Nanobody design against Gordonia acylphosphatase

The target is an acylphosphatase from Gordonia sp., and the binder is a 113-residue nanobody.

Target sequence: MSATQQRLTAWVHGHVQGVGFRWWTRSRALELGLVGYAANQADGRVLVVAEGPRADLDQLVDWLRNGNTPGQVTLVVDDFSVARRDLQGFHER

Starting nanobody: QVQLQESGGGLVQPGGSLRLSCAASGTIASIKFMGWYRQAPGKERELVASIIKGGRTYYAESVEGRFTISRDNVKNTLYLQMNSLKPEDTAMYYCRDFDSGSWGQGTQVTVSS

Computed backbone of the complex, before any changes:
Amino acid sequence: MSATQQRLTAWVHGHVQGVGFRWWTRSRALELGLVGYAANQADGRVLVVAEGPRADLDQLVDWLRNGNTPGQVTLVVDDFSVARRDLQGFHER
Amino acid sequence: QVQLQESGGGLVQPGGSLRLSCAASGTIASIKFMGWYRQAPGKERELVASIIKGGRTYYAESVEGRFTISRDNVKNTLYLQMNSLKPEDTAMYYCRDFDSGSWGQGTQVTVSS
């Protein structure tokens, strides 16, 4: 069994749709071995849901907030909860 | 630490082709996570194509089917093959290394009749 698994829910604001941001996010999440998805929202945000060890989720949040992303991230609102373990792979939605 | 040098830009007629190169040097072992951006006058830089170590690629909708990103890890060079060029593709083209955040100085592409 891996270390304690958690669920990240992150709402990413900015110029983040149609700019390669979900592709970039998936690439970073796969590098960390995380499962989940990045999904465009009707209001222009991207929702990032990821599960894995907290340290890896913290790294993903740091990259979303401060990394060299496509587009322009203006705000990340993140929340952590108990892993549901209902996710497989990491997908762009 | 990571130095990027673009080349291959120029003036071309609509419908023409160009191949851009980005030579990477410094503290970079291979082309792993890089992309091509462009900036037209008065516009923000936009990502047009990118590639990761495993070969998975991204293309902006405006260039998909016309542009092809590739790499040569012997030469540590990233390429952008641009076919069926349109006046709207006129821009300064930059390569970027996503891990270091480094940019090249750019190469101008001008598509006009």

The site comprises target residues W23, W24, S27, R28 and E31 in helix, H15 in a strand, and G18, V19, G20, N68, T69 and P70 in loops. Numbering is sequential along each chain and follows no antibody scheme.

All structures and changes in binding described here are computer predictions, with no laboratory measurement behind them. Each candidate makes one replacement in the parent sequence, the best nanobody up to that point, and is compared with it.

1. G101L, in CDR3, scores far below the parent sequence. The glycine only grazes target N68, and with leucine there is no reliable docked structure. So slight a contact explains little, but the loop may need glycine's small size or flexibility.

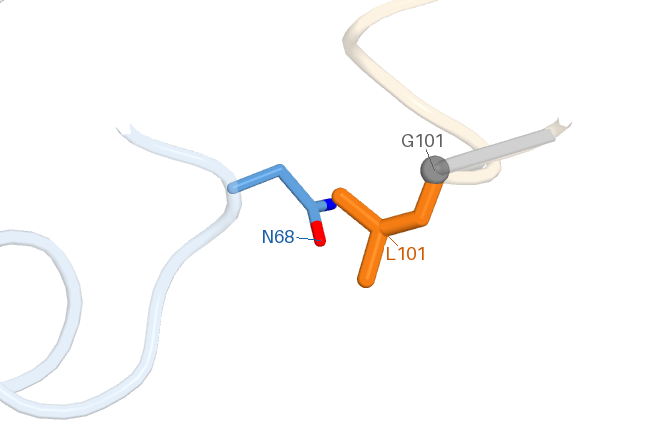
G101L laid onto the parent pose near target N68, with the old side chain in gray, the new one in orange and target residues in blue. Dashes in these pictures mark polar contacts in a single prediction; only those that persist from model to model count as bonds in the text.

2. With F98V, also in CDR3, the nanobody is expected to be a much weaker binder. F98 rests against target W24, and its backbone hydrogen-bonds to target R28 and N68. The candidate cannot be placed confidently, perhaps because valine is too short to replace the ring against the tryptophan.

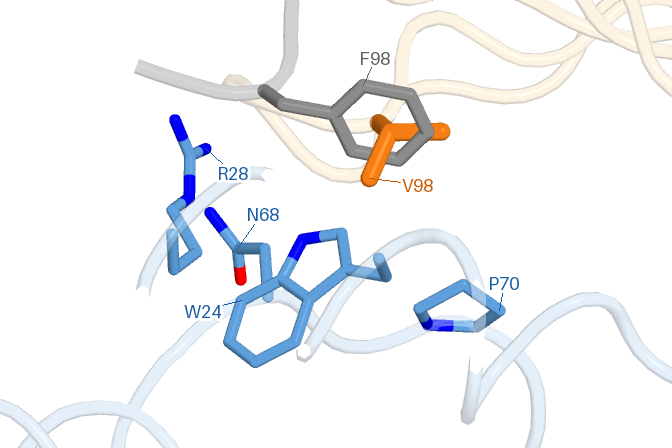
F98V with target W24, R28, N68 and P70.

3. Y58F, in CDR2, gives a candidate that scores far below its parent. Y58 lies against target G20 and W23 and hydrogen-bonds to the G20 backbone. Removing just the hydroxyl leaves the binding mode uncertain, which suggests that this bond helps locate the nanobody.

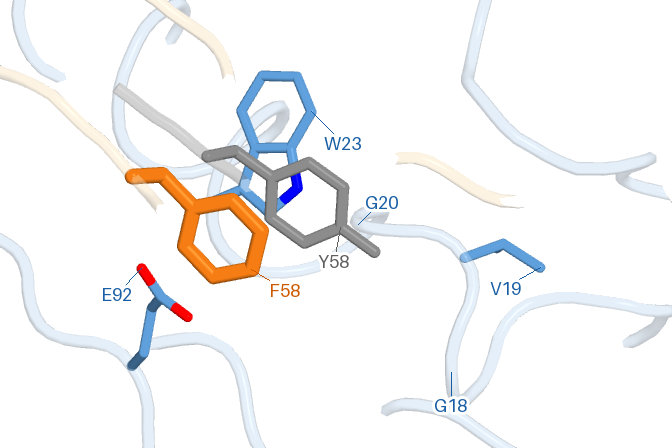
Y58F with target G18, V19, G20, W23 and E92.

4. Y58I is expected to make a far weaker binder, and it yields no dependable complex. Isoleucine is hydrophobic but has neither a hydroxyl for the target G20 backbone nor a flat face for target W23. Both losses may contribute.

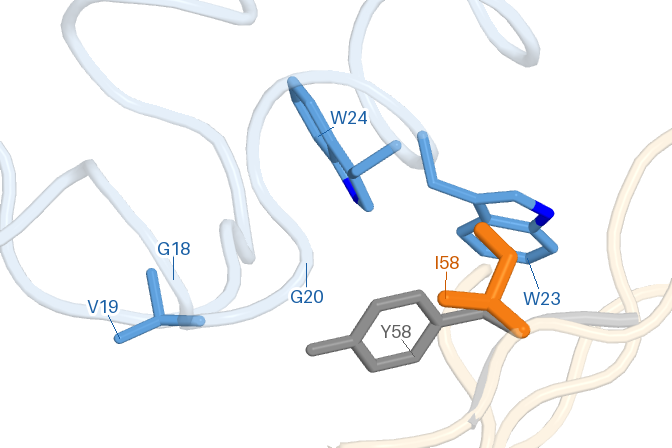
Y58I overlaid on the parent pose, with target G18, V19, G20, W23 and W24.

5. F98T scores far below the parent sequence, with no trustworthy placement on the target. Threonine has roughly valine's shape and adds a hydroxyl, which apparently cannot compensate for losing the ring beside target W24.

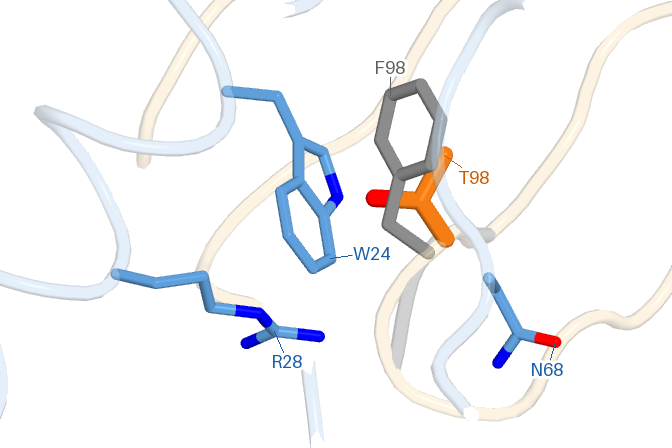
F98T overlaid on the parent pose, with target W24, R28 and N68.

6. For Y58V, the prediction is a much weaker binder whose position is unresolved. Valine is shorter than isoleucine and equally unable to hydrogen-bond to target G20 through its side chain. The missing hydroxyl is common to the tested replacements here, and is a plausible shared cause.

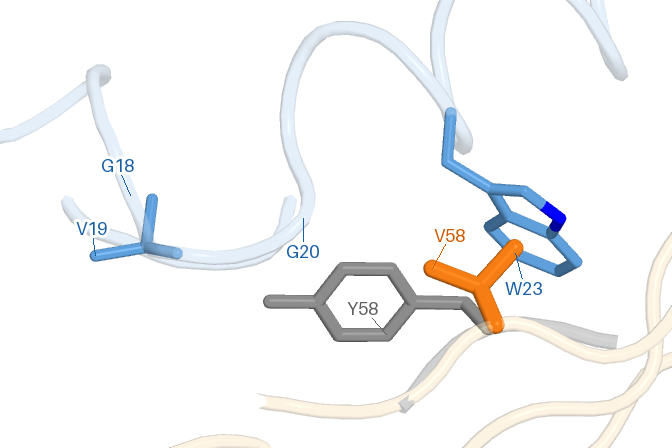
Y58V overlaid on the parent pose, with target G18, V19, G20 and W23.

7. R56T, in CDR2, scores far below its parent. The arginine lies against target W23 and R26, hydrogen-bonds to target S27 and forms a salt bridge with target E92, although its positive charge sits close to that of R26. The threonine candidate has no reliable pose, so its contacts cannot show what causes the drop.

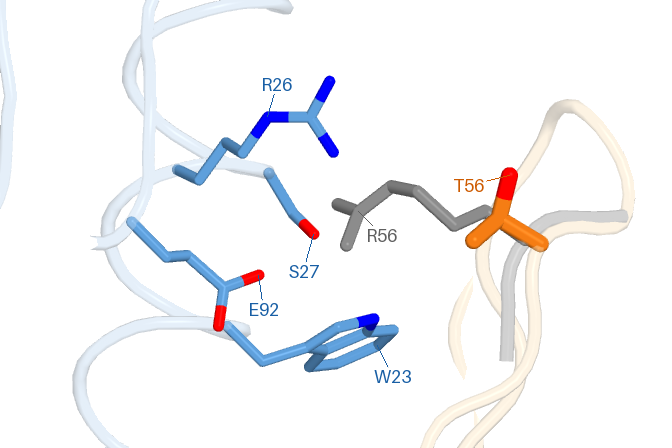
R56T overlaid on the parent pose, with target W23, R26, S27 and E92.

8. F98D is expected to be a far weaker binder and does not dock convincingly. Aspartate might seem suited to nearby target R28, but it puts a charge where a nonpolar ring covers target W24. As with valine and threonine, losing that ring is the likely problem.

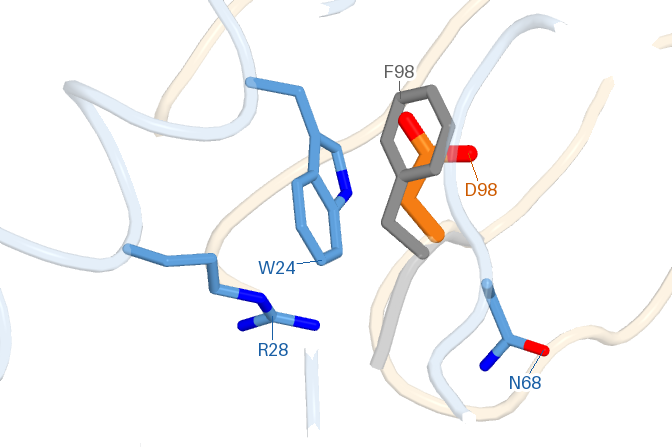
F98D overlaid on the parent pose, with target W24, R28 and N68.

9. The CDR3 replacement D99Y scores far below the parent sequence. D99 forms a salt bridge with target R28, which neutral tyrosine cannot do. No well-defined complex emerges, and either the lost charge or the added bulk could be responsible.

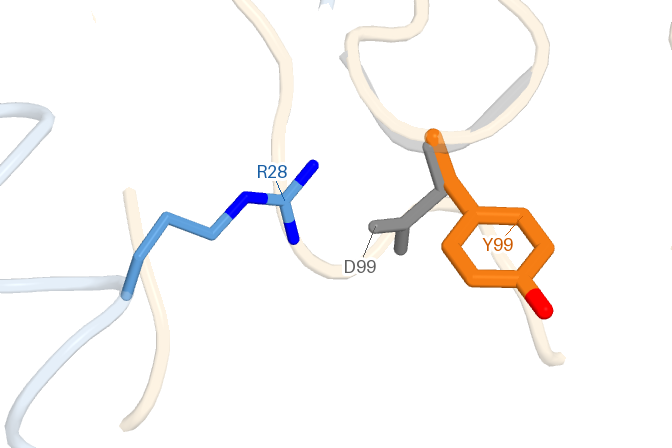
D99Y overlaid on the parent pose, with target R28.

10. I51K, in CDR2, is expected to give a much weaker binder. I51 has only marginal contact with target W23, so the interface does not explain why the candidate's placement becomes uncertain. This position usually faces the nanobody core, where a charge could unsettle the loop.

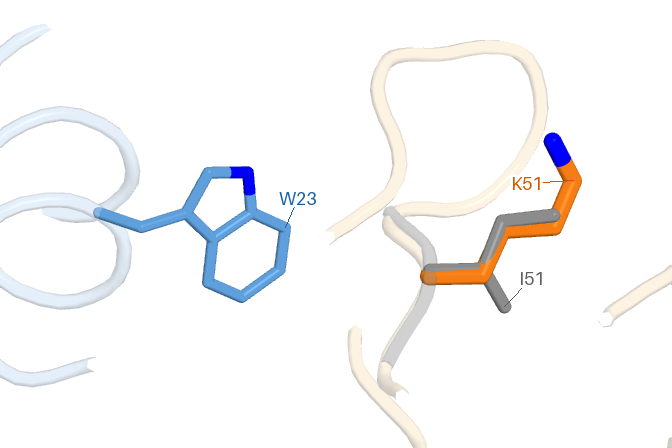
I51K with target W23.

11. R56S scores above the parent sequence. Serine hydrogen-bonds to target W23 and gives up the arginine's contacts with target R26, S27 and E92. Elsewhere, binder I52 gains packing on target S27, while the binder F98 backbone loses its bond to target R28. Relief of repulsion from R26 may help, but threonine removes that charge too, so serine's smaller, unbranched shape probably matters. R56S is carried forward.

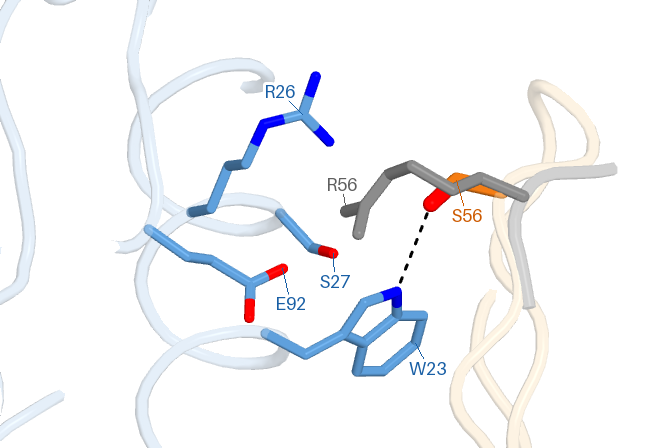
R56S with target W23, R26, S27 and E92.

12. Adding T57P, in CDR2, gives what is expected to be a stronger binder. The T57 backbone hydrogen-bonds to target W23, whereas proline only brushes it. Binder S56 now bonds to W23 through its backbone instead of its side chain, binder R96 gains a hydrogen bond to the target N68 backbone, and binder K32 comes near the like-charged target R28. Proline may hold the loop in a shape that suits these new bonds. The parent sequence now carries R56S and T57P.

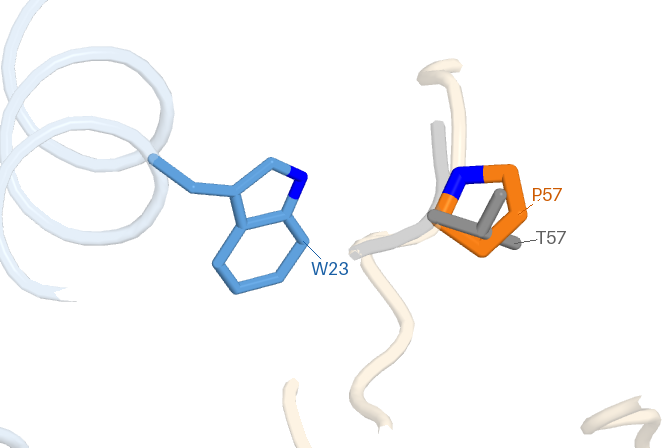
T57P with target W23.

13. F33S, in CDR1, scores far below the new parent. F33 spans target W23, W24, S27 and R28 along the helix. Serine is too small and polar to cover that surface, which probably explains why the candidate finds no convincing pose.

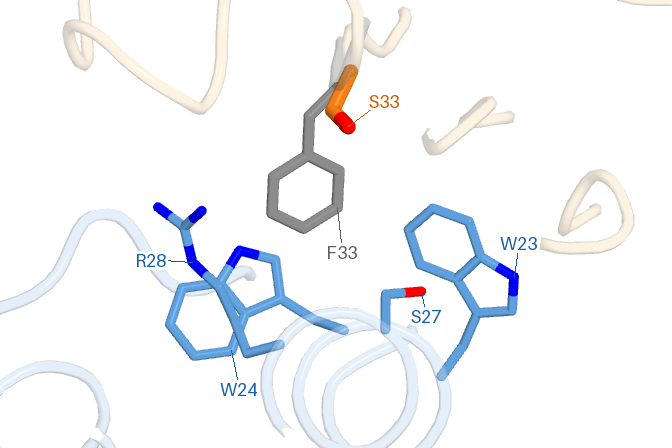
F33S overlaid on the parent pose, with target W23, W24, S27 and R28.

14. With S50I, in CDR2, a much weaker binder is expected. S50 sits against target W23, and the isoleucine candidate cannot be positioned reliably. A larger, branched side chain may crowd the tryptophan.

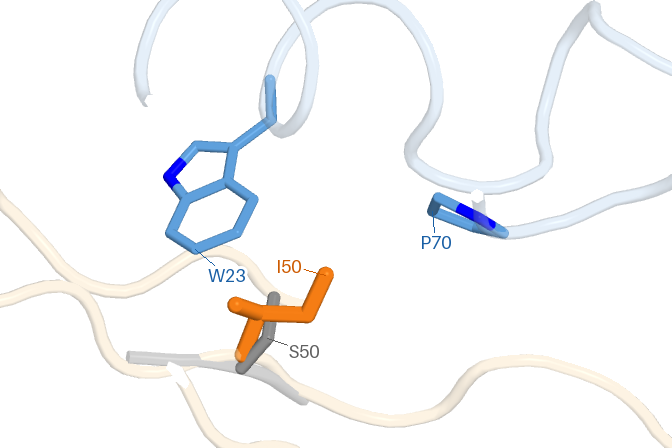
S50I overlaid on the parent pose, with target W23 and P70.

15. S50M scores far below the parent sequence. Methionine extends serine's contact with target W23 to target G20 and W24. Binder I52 gains packing on target E31, and the binder F98 backbone regains its bond to target R28. However, the S56 bond to target W23 and the R96 bond to target N68 both disappear. Bulk here seems to shift the interface at a cost that extra packing does not repay.

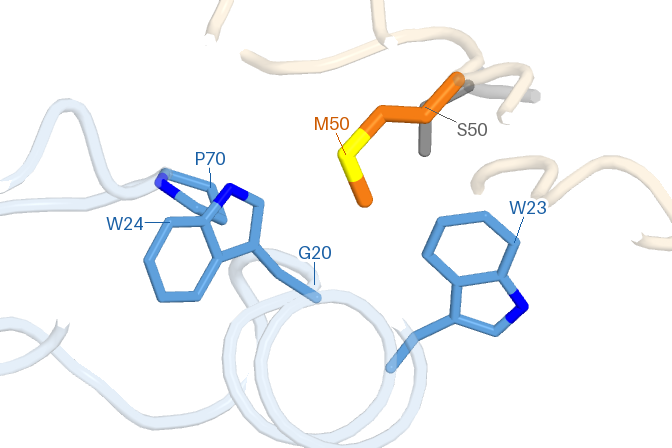
S50M with target G20, W23, W24 and P70.

16. I52T, in CDR2, is expected to be a weaker binder. Isoleucine contacts target W23 and S27, while threonine keeps only W23. Binder Y58 and F98 gain packing on target V19 and P70 respectively, and binder K32 moves away from target R28. But binder F33 loses target W24, and binder R96 loses its bond to target N68. The smaller, polar side chain appears to seat the nanobody less well on the helix.

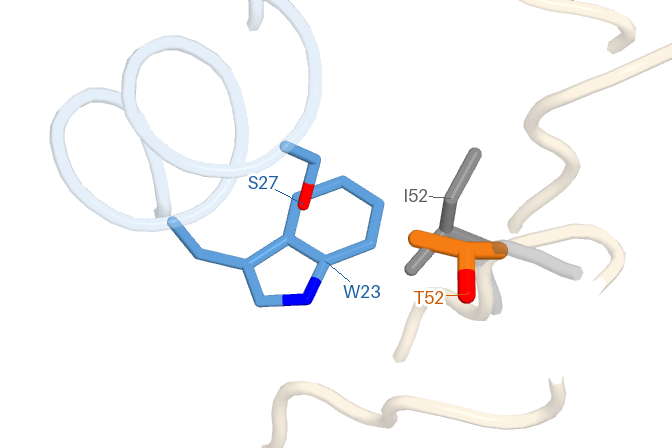
I52T with target W23 and S27.

17. I52P scores far below its parent and has no dependable binding mode. Proline lacks isoleucine's reach toward target W23 and S27, and its constrained backbone may also distort CDR2.

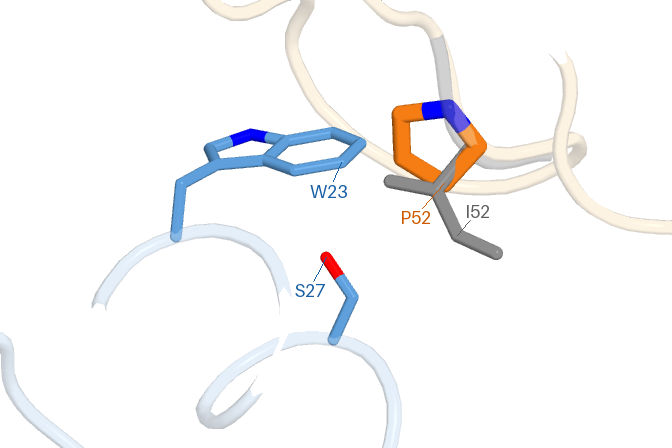
I52P overlaid on the parent pose, with target W23 and S27.

The best design is candidate 12, carrying R56S and T57P. It scores far above the starting nanobody, and its interface is predicted with confidence.

Final nanobody: QVQLQESGGGLVQPGGSLRLSCAASGTIASIKFMGWYRQAPGKERELVASIIKGGSPYYAESVEGRFTISRDNVKNTLYLQMNSLKPEDTAMYYCRDFDSGSWGQGTQVTVSS

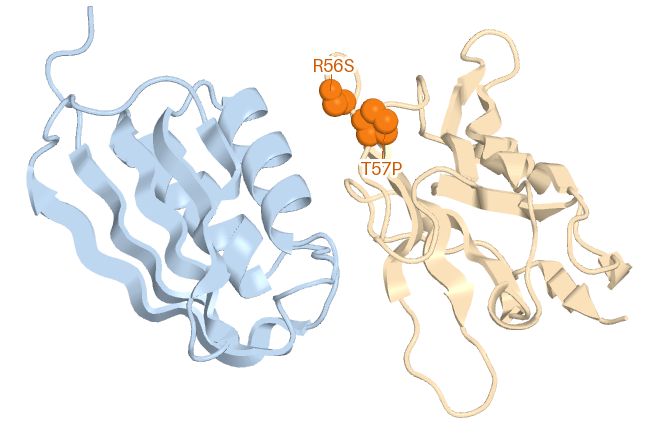
The final complex, with the target in pale blue, the nanobody in pale orange and the side chains that differ from the start as orange spheres.

The predictions favor a binder that covers target W23 and W24 with aromatic and nonpolar side chains. Binder F33 spans the helix, F98 meets W24, I52 meets W23 and S27, and Y58 combines packing on W23 with a hydrogen bond to the target G20 backbone. Around this patch, binder D99 pairs with target R28, binder K32 pairs with target E31, binder R96 bonds to the target N68 and T69 backbone, and framework L47 rests on target P70.

Beside target W23, the predictions favor small serines at binder positions 50 and 56, with proline at 57, tested only alongside S56. They argue against removing the rings at binder 33 and 98, the hydroxyl at 58 or the acid at 99. Also disfavored are bulk at binder 50 or 101, lysine at 51, threonine at 56, and threonine or proline at 52.